# A nanobody against a DUF1273 domain protein, edit by edit

Our target is the DUF1273 domain-containing protein from Oscillospiraceae, and the binder is a nanobody. Everything I say about structure or binding comes from computation; none of it has been measured at the bench. Residues are counted straight along each chain as shown, not by an antibody numbering scheme.

The target sequence: MREKTCCFTGHRVIPARSLPALAKELEQTLRRLIGAGVRYFGAGGALGFDTLAAETVLRLKGEYPGIRLILVLPCRDQTRGWREADVRRYRDILSRADKVVYTAERYSPGCMHRRNRHLVENSSVCVAYCTRETGGSAYTAQYARQRGLRLVLLGAGERPPSCAGGPSSL

The starting nanobody, our first reference: QVQLQESGGGLVQAGGSLRLSCVASGRINDDYIMVWFRQAPGKERKFVAAISESDPLYAESVKGRFTISRDNAKNTVHLQMNSLKPEDTAVYYCHSEHEPTGAEYWGKGTQVTVSS

Structure prediction before any mutation:
Amino acid sequence: MREKTCCFTGHRVIPARSLPALAKELEQTLRRLIGAGVRYFGAGGALGFDTLAAETVLRLKGEYPGIRLILVLPCRDQTRGWREADVRRYRDILSRADKVVYTAERYSPGCMHRRNRHLVENSSVCVAYCTRETGGSAYTAQYARQRGLRLVLLGAGERPPSCAGGPSSL
Amino acid sequence: QVQLQESGGGLVQAGGSLRLSCVASGRINDDYIMVWFRQAPGKERKFVAAISESDPLYAESVKGRFTISRDNAKNTVHLQMNSLKPEDTAVYYCHSEHEPTGAEYWGKGTQVTVSS
Repeated sequence: MREKTCCFTGHRVIPARSLPALAKELEQTLRRLIGAGVRYFGAGGALGFDTLAAETVLRLKGEYPGIRLILVLPCRDQTRGWREADVRRYRDILSRADKVVYTAERYSPGCMHRRNRHLVENSSVCVAYCTRETGGSAYTAQYARQRGLRLVLLGAGERPPSCAGGPSSL
Repeated sequence: QVQLQESGGGLVQAGGSLRLSCVASGRINDDYIMVWFRQAPGKERKFVAAISESDPLYAESVKGRFTISRDNAKNTVHLQMNSLKPEDTAVYYCHSEHEPTGAEYWGKGTQVTVSS
């Protein structure tokens, strides 16, 4: 199962200008992975890239009925403090997912890192939208690389080289 | 608002050791990713090590020689640097990100100089 599983990591905010190109690149990437035998797609439920990724998988299920969306969520109250529109989007994804895993019942410091570790450790491929050397997405992408996952980086024209090999510069 | 202050840098001979400390003015808990970067003169800043709640990550060039650790009760992060080499000479920066909000903080850096 791990060998047929892809996880996602990425920024919580996607610039509106970047969104059309990112969405197209993501879809093309997922089609390639499905063609290569990936069947399970794990998403973390966060705003931004996680949401885009989950929605893209759900749309592709119409064409590839054998693929599955697995939500791995840091806690049951992840949406605390979110705008109502974002909560509605989250609930729609939640209702359409094939499986939901909560790594904790309630929020506690560090729960998002534990959720990310669970995603990476149960996957063989990580698709990442990481445009800067710092941040949680850069950390998770680096973790995936060091755990031996195949790392697929999106947003090449926006990304400094440091996201791929470490945070230094360029 | 978190302010970060590094200490423990200095001059050391190759093969020696140093221990860097980073003290935060505000509480850091397991929602914070703590990172060490370094920047050699005239070079780009480079990742050295990071720690989330408990899992460390290391740049390949320092793996096995450096150890990152954190003590949330003391609001500190440490970088134990062993078997130092001249190519480790750099200003070392502490960096913090609060993952839920994305807020980022940088220290002012501490100089490490490794003589051959």

## CDR1 and the target's 107–110 loop

We begin in CDR1 with D31->L. In the reference, the binder's D31 hydrogen-bonds to the target's Y107 and to the backbone of G110, and it rests against P109. Leucine keeps a similar bulk but gives up the charge.

For the D31->L variant, the interface is predicted to bind no differently, so the starting design remains the reference. L31 itself has no steady contact with the target, and the modelled pose shifts. The binder's D30 now hydrogen-bonds to Y107, and Y32 moves against G110 and H113. Those new contacts may offset the lost ones, though the shift makes it hard to be sure.

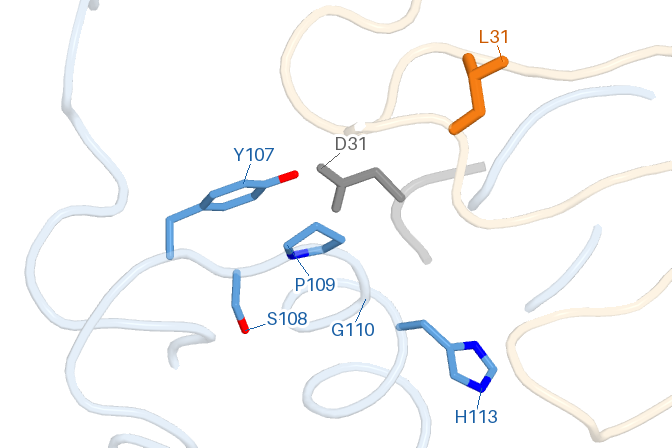
D31->L in close-up, with the old side chain gray, the new one orange, and target residues Y107, S108, P109, G110 and H113 blue. The close-ups each come from a single predicted structure, whose polar contacts are dashed; the discussion ignores those that don't recur across predictions.

## CDR2 and the target's arginines

Next comes CDR2, with E53->W. The binder's E53 sits between two target arginines, R114 and R117, forming salt bridges with both and packing against them. The edit swaps a negative charge for a large aromatic ring.

The predicted effect of E53->W is unfavorable for binding, and the reference stays put. The model doesn't settle on a trustworthy placement for this variant, so there are no new contacts to interpret. A likely reason is the missing negative charge, since tryptophan cannot form a salt bridge with either arginine.

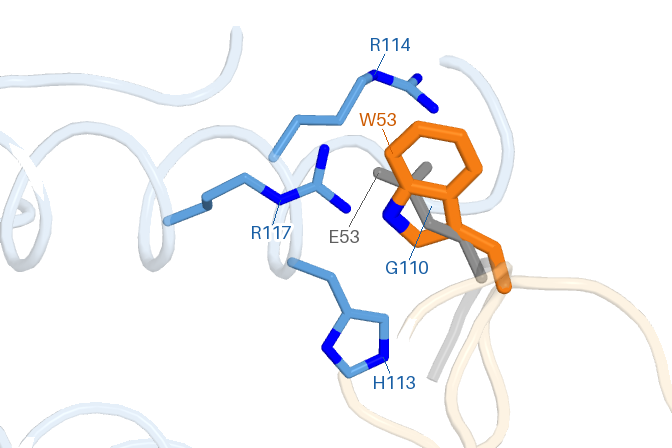
E53->W in close-up, with target residues G110, H113, R114 and R117.

## CDR3 and the target's 132–136 loop

In CDR3 we try A103->E. The binder's A103 has no steady contact with the target, so this edit places a longer, charged side chain at a position that isn't visibly engaged.

Our model estimates that A103->E does not change binding, and the reference is unchanged. E103 finds no steady partner either. The simplest inference is that this position lies too far from the target for the side chain to matter much.

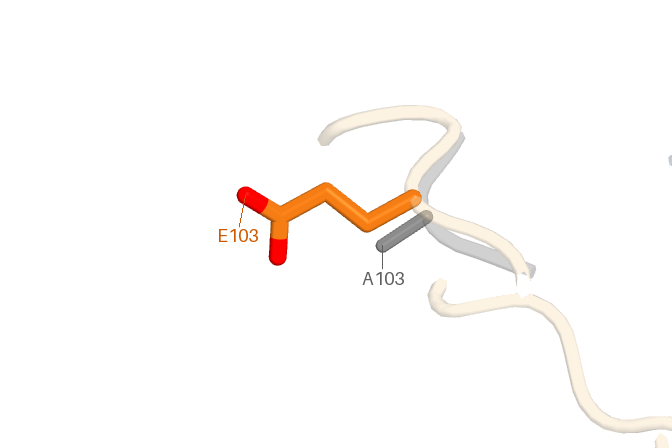
A103->E in close-up, with no target residue near enough to be drawn.

Staying in CDR3, the next design is E97->K. The binder's E97 looks busy: it has a salt bridge with the target's R132, hydrogen bonds to the backbone of G135 and G136, and packing against G135. Lysine reverses the charge.

For the E97->K variant, the interface is predicted to bind better, and this design becomes the reference. K97 still packs against G135, but it now sits near R132 with a matching positive charge. Elsewhere, the binder's E99 picks up a hydrogen bond to the backbone of G136, while D55 loses its packing on Y143. These contacts don't explain the gain; on charge alone, one would expect the opposite.

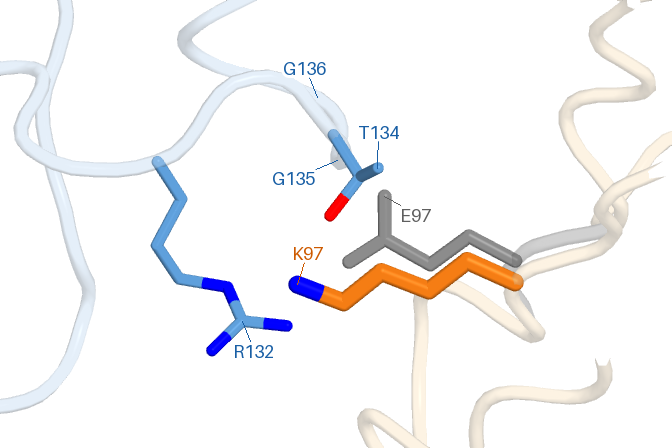
E97->K in close-up, with target residues R132, T134, G135 and G136.

## CDR2 and CDR1 over the target's helices

We return to position 53, now with E53->K. In the current reference, the binder's E53 forms a salt bridge with the target's R117. This edit doesn't just remove the negative charge, it reverses it.

The predicted effect of E53->K is strongly unfavorable for binding, so the reference holds. K53 makes no steady contact with the target, and E99's hydrogen bond to the backbone of G136 disappears as well. Like charges repel, so a lysine facing arginines is a plausible cause. Tryptophan also lost out here, which fits a position that needs a negative charge.

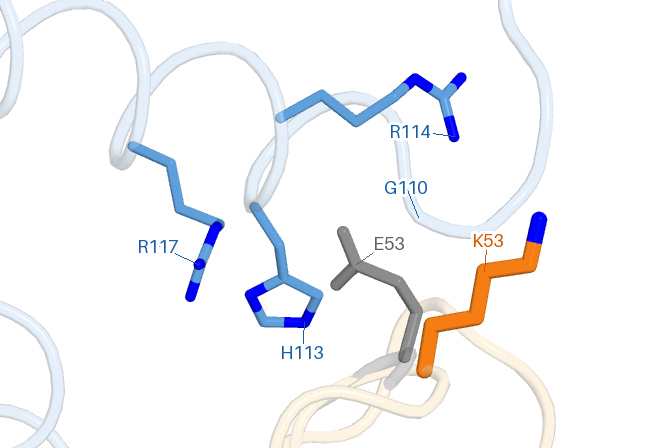
E53->K in close-up, with target residues G110, H113, R114 and R117.

Now CDR1 again, with I33->F. The binder's I33 packs against three target residues: H113, G135 and Y139. Phenylalanine is also hydrophobic, but it is bulkier and aromatic.

Our model estimates that I33->F greatly diminishes binding, and the reference does not move. F33 keeps its packing on H113 and Y139 but loses G135. Since the hydrophobic character is preserved, size is the likelier problem: the larger ring may not fit the space that isoleucine fills.

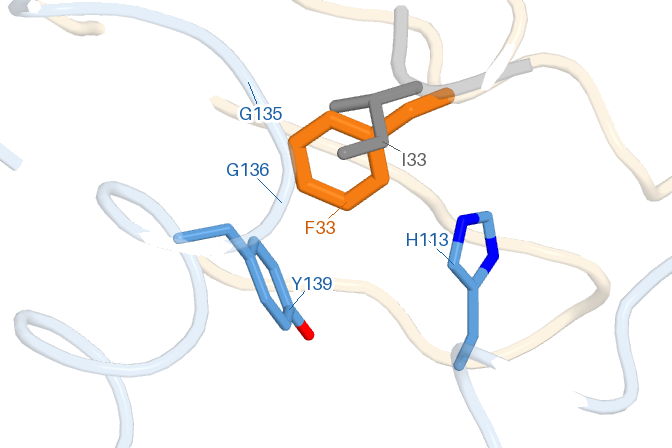
I33->F in close-up, with target residues H113, G135, G136 and Y139.

## CDR3 beside G135

Position 97 comes up once more, this time as K97->T. The reference carries the lysine, which packs on the target's G135 and sits close to the like-charged R132. Threonine is shorter and neutral.

For the K97->T variant, the interface is predicted to bind far better, and it becomes the new reference. T97 still packs on G135, and the binder's E99 now also packs on M112. Removing a positive charge from beside R132 is a sensible explanation for this step. It doesn't explain why lysine outdid the original glutamate, so the position isn't fully understood.

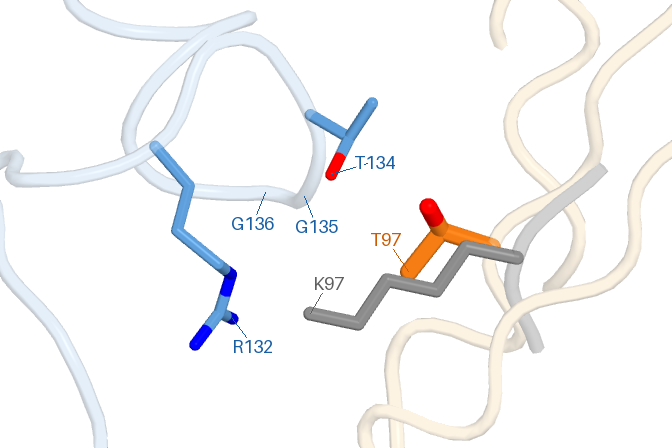
K97->T in close-up, with target residues R132, T134, G135 and G136.

## CDR2 over H113 and Y139

Back in CDR2, the edit is S52->Y. The binder's S52 packs on the target's H113 and Y139 and hydrogen-bonds to Y139. Tyrosine keeps a hydroxyl group but adds a large aromatic ring.

The predicted effect of S52->Y is favorable for binding, and the reference now carries Y52. The new side chain packs on the same two residues, without the hydrogen bond to Y139. Around it, I33 gains packing on G135, F47 on L170, and D55 a hydrogen bond to H113, while E53 loses its salt bridge with R117. The larger aromatic surface facing a histidine and a tyrosine probably helps.

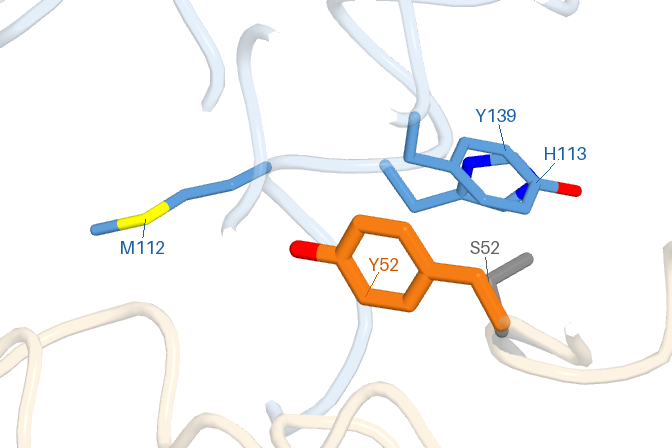
S52->Y in close-up, with target residues M112, H113 and Y139.

The next design probes that tyrosine directly with Y52->F. The reference's Y52 packs on the target's H113 and Y139. Phenylalanine keeps the ring and drops only the hydroxyl.

Our model estimates that Y52->F diminishes binding, and Y52 stays in the reference. Oddly, F52 touches more of the target: G110, H113, R114, R117 and Y139. E53 also regains its salt bridge with R117, and L57 packs on Q146. Against that, D55 loses its hydrogen bond to H113 and F47 its packing on L170. The contact tally doesn't account for the result, though it suggests that the polar hydroxyl is worth keeping.

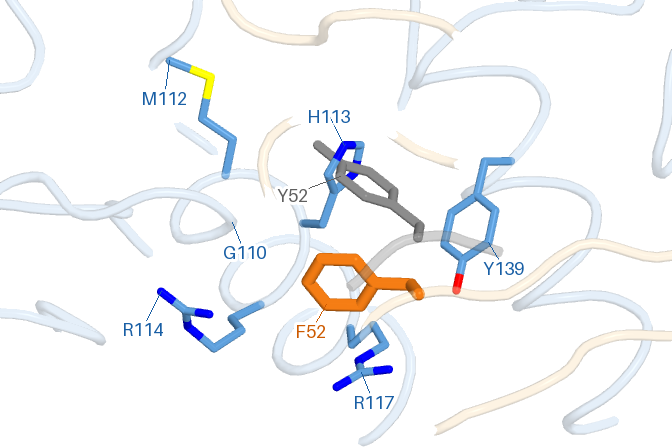
Y52->F in close-up, with target residues G110, M112, H113, R114, R117 and Y139.

## CDR1 against P109

At position 31 we now test D31->M. The binder's D31 still hydrogen-bonds to the target's Y107 and to the backbone of G110, and packs on P109. Methionine is flexible, hydrophobic and uncharged.

For the D31->M variant, the interface is predicted to bind far worse, so the reference stands. M31 keeps only the packing on P109. N29 and D30 both lose their own packing on that proline, and E53 lets go of R114. Losing the polar contacts may contribute, but leucine lost them too, in the starting design, without a predicted penalty. So that can't be the whole story.

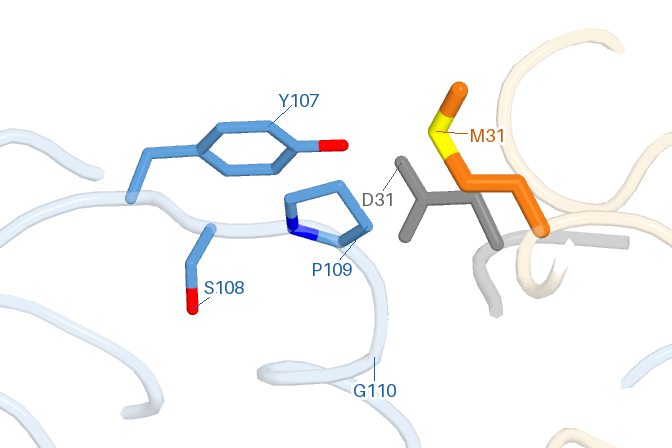
D31->M in close-up, with target residues Y107, S108, P109 and G110.

## CDR3 at R132

Toward the end of CDR3, we try E104->N. The binder's E104 forms a salt bridge with the target's R132 and a hydrogen bond to T134. Asparagine is polar but shorter and neutral.

The predicted effect of E104->N is neutral for binding, and the reference keeps its glutamate. N104 has no steady contact with the target, and F47 loses its packing on L170. Apparently the salt bridge, though visible in the model, adds little to the predicted binding.

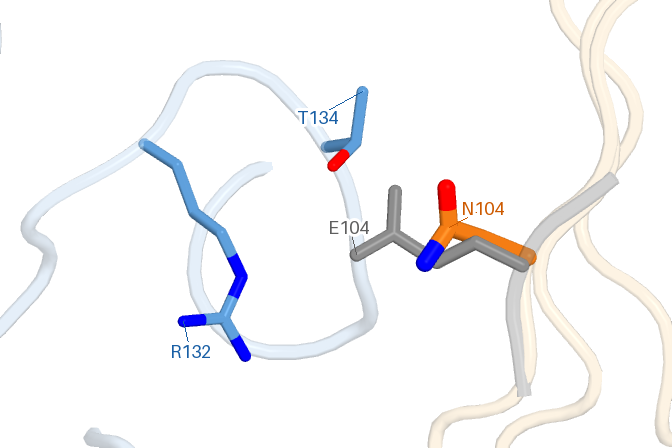
E104->N in close-up, with target residues R132 and T134.

The same glutamate, with the same contacts to R132 and T134, is next replaced by a ring in E104->H.

Our model estimates that E104->H does not change binding either, and the reference is as before. H104 makes no steady contact, while E53 gains some packing on G110. Two quite different replacements give the same answer, which supports the idea that this position is tolerant.

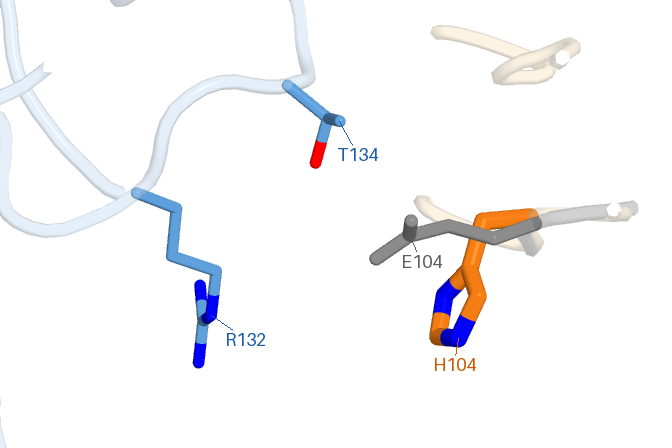
E104->H in close-up, with target residues R132 and T134.

## The rim of CDR2 and CDR1

At the edge of CDR2 sits A59, which has only a marginal contact with the target's L170. The edit is A59->Y, a much larger side chain that could, in principle, reach further.

For the A59->Y variant, the interface is predicted to bind no differently, and the reference remains. Y59 finds no steady contact, and two neighboring contacts drop out: F47 with L170, and P100 with M112. Extra size seems to gain nothing here, presumably because it doesn't settle against the target.

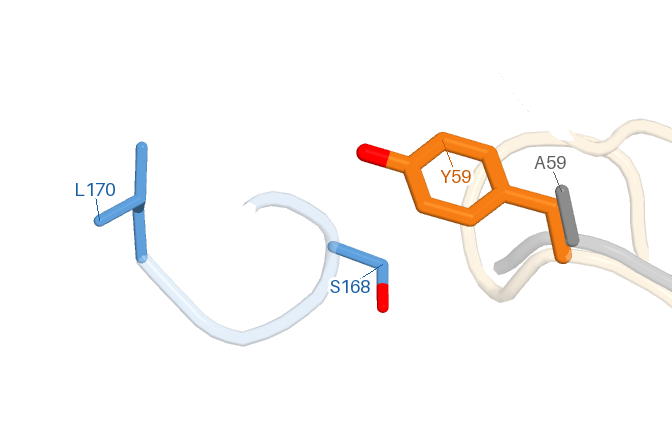
A59->Y in close-up, with target residues S168 and L170.

In CDR1, the next design is N29->D. The binder's N29 packs on the target's P109, and aspartate is nearly the same size but negatively charged.

The predicted effect of N29->D is neutral for binding, with no change of reference. D29 packs on P109 just as asparagine did. Proline's side chain is uncharged, so an added charge has little to act on there.

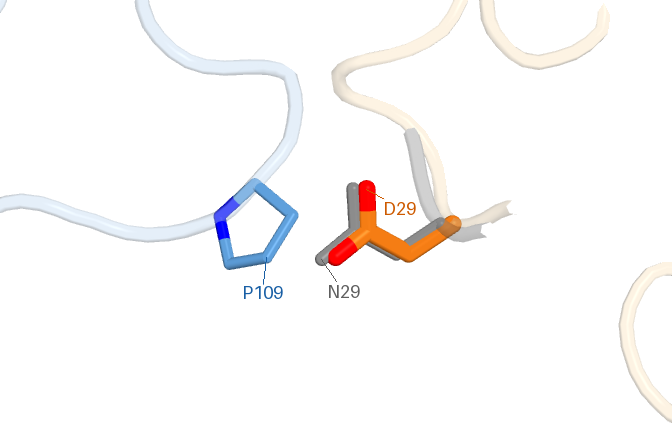
N29->D in close-up, with target residue P109.

Two positions along, we have D31->F. The reference's D31 has its familiar contacts: hydrogen bonds to the target's Y107 and the G110 backbone, and packing on P109. This time the replacement is aromatic.

Our model estimates that D31->F diminishes binding, and D31 is retained. F31 packs on Y107, S108 and P109, and E53 gains packing on G110. However, N29 leaves P109, E99 loses its hydrogen bond to the G136 backbone, and P100 leaves M112. Added packing may not make up for the lost polar contacts and the disturbance around them.

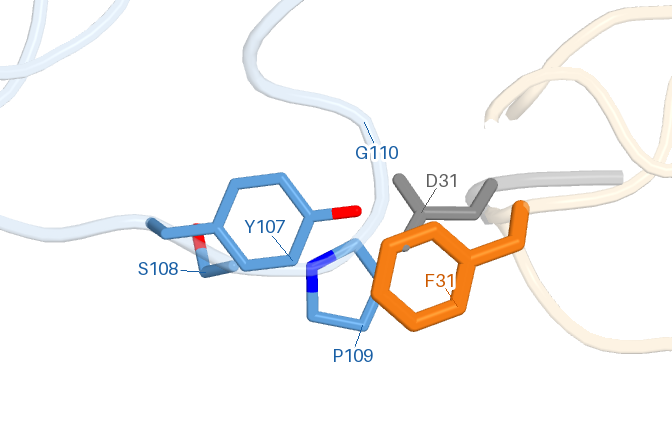
D31->F in close-up, with target residues Y107, S108, P109 and G110.

## CDR2 between H113 and Y143

Finally, D55->L. The binder's D55 is well connected: its side chain has a hydrogen bond to the target's H113, packing on H113 and a salt bridge with R117, and its backbone hydrogen-bonds to Y139. Leucine can pack but carries no charge.

For the D55->L variant, the interface is predicted to bind no differently, and the reference is kept. L55 packs on H113, R117 and Y143, and the backbone hydrogen bond to Y139 survives. Y52 gains a backbone hydrogen bond to H113, while F47 and P100 lose their packing on L170 and M112. Hydrophobic packing may be compensating for the lost charge.

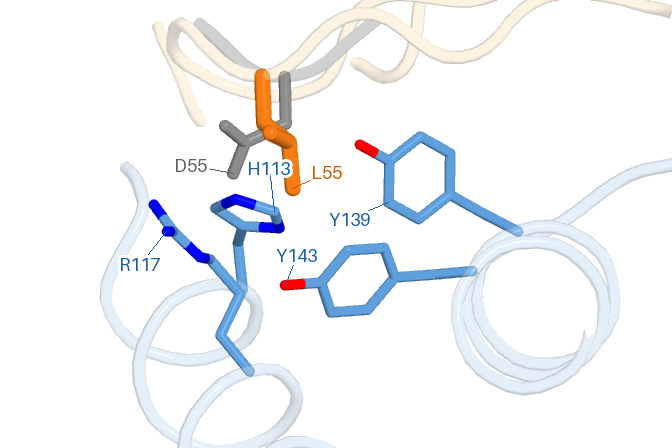
D55->L in close-up, with target residues H113, R117, Y139 and Y143.

## The design we end with

The overall best is the starting nanobody with E97->T/S52->Y, predicted to bind far better than the start.

The final sequence: QVQLQESGGGLVQAGGSLRLSCVASGRINDDYIMVWFRQAPGKERKFVAAIYESDPLYAESVKGRFTISRDNAKNTVHLQMNSLKPEDTAVYYCHSTHEPTGAEYWGKGTQVTVSS

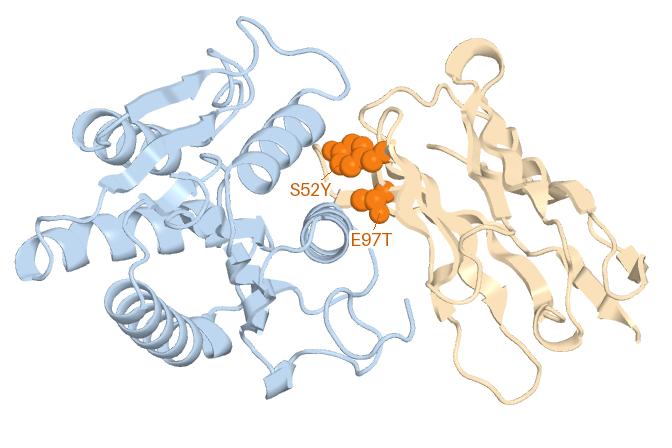
The whole final complex, with the target pale blue, the binder pale orange, and the side chains that differ from the start shown as orange spheres.

## What this target wants from a binder

The predictions favor a negative charge at position 53, facing R114 and R117; neither a bulky aromatic nor a positive charge replaces it. At 33, they favor isoleucine against G135 and Y139, and warn against the larger phenylalanine. At 52, they favor tyrosine over H113 and Y139, with both its ring and its hydroxyl.

At 97, beside G135 and near R132, a small neutral threonine does best. A salt bridge seen in a model is therefore no guarantee of value. Position 31 favors aspartate near Y107, P109 and G110: methionine and phenylalanine both cost predicted binding, though leucine was neutral in the starting design.

Position 55 accepts either aspartate or leucine, and 29, 59, 103 and 104 tolerate the edits tried. The predictions favor spending effort on 97, 52, 53 and 33 first, and avoiding positive charge near the target's arginines.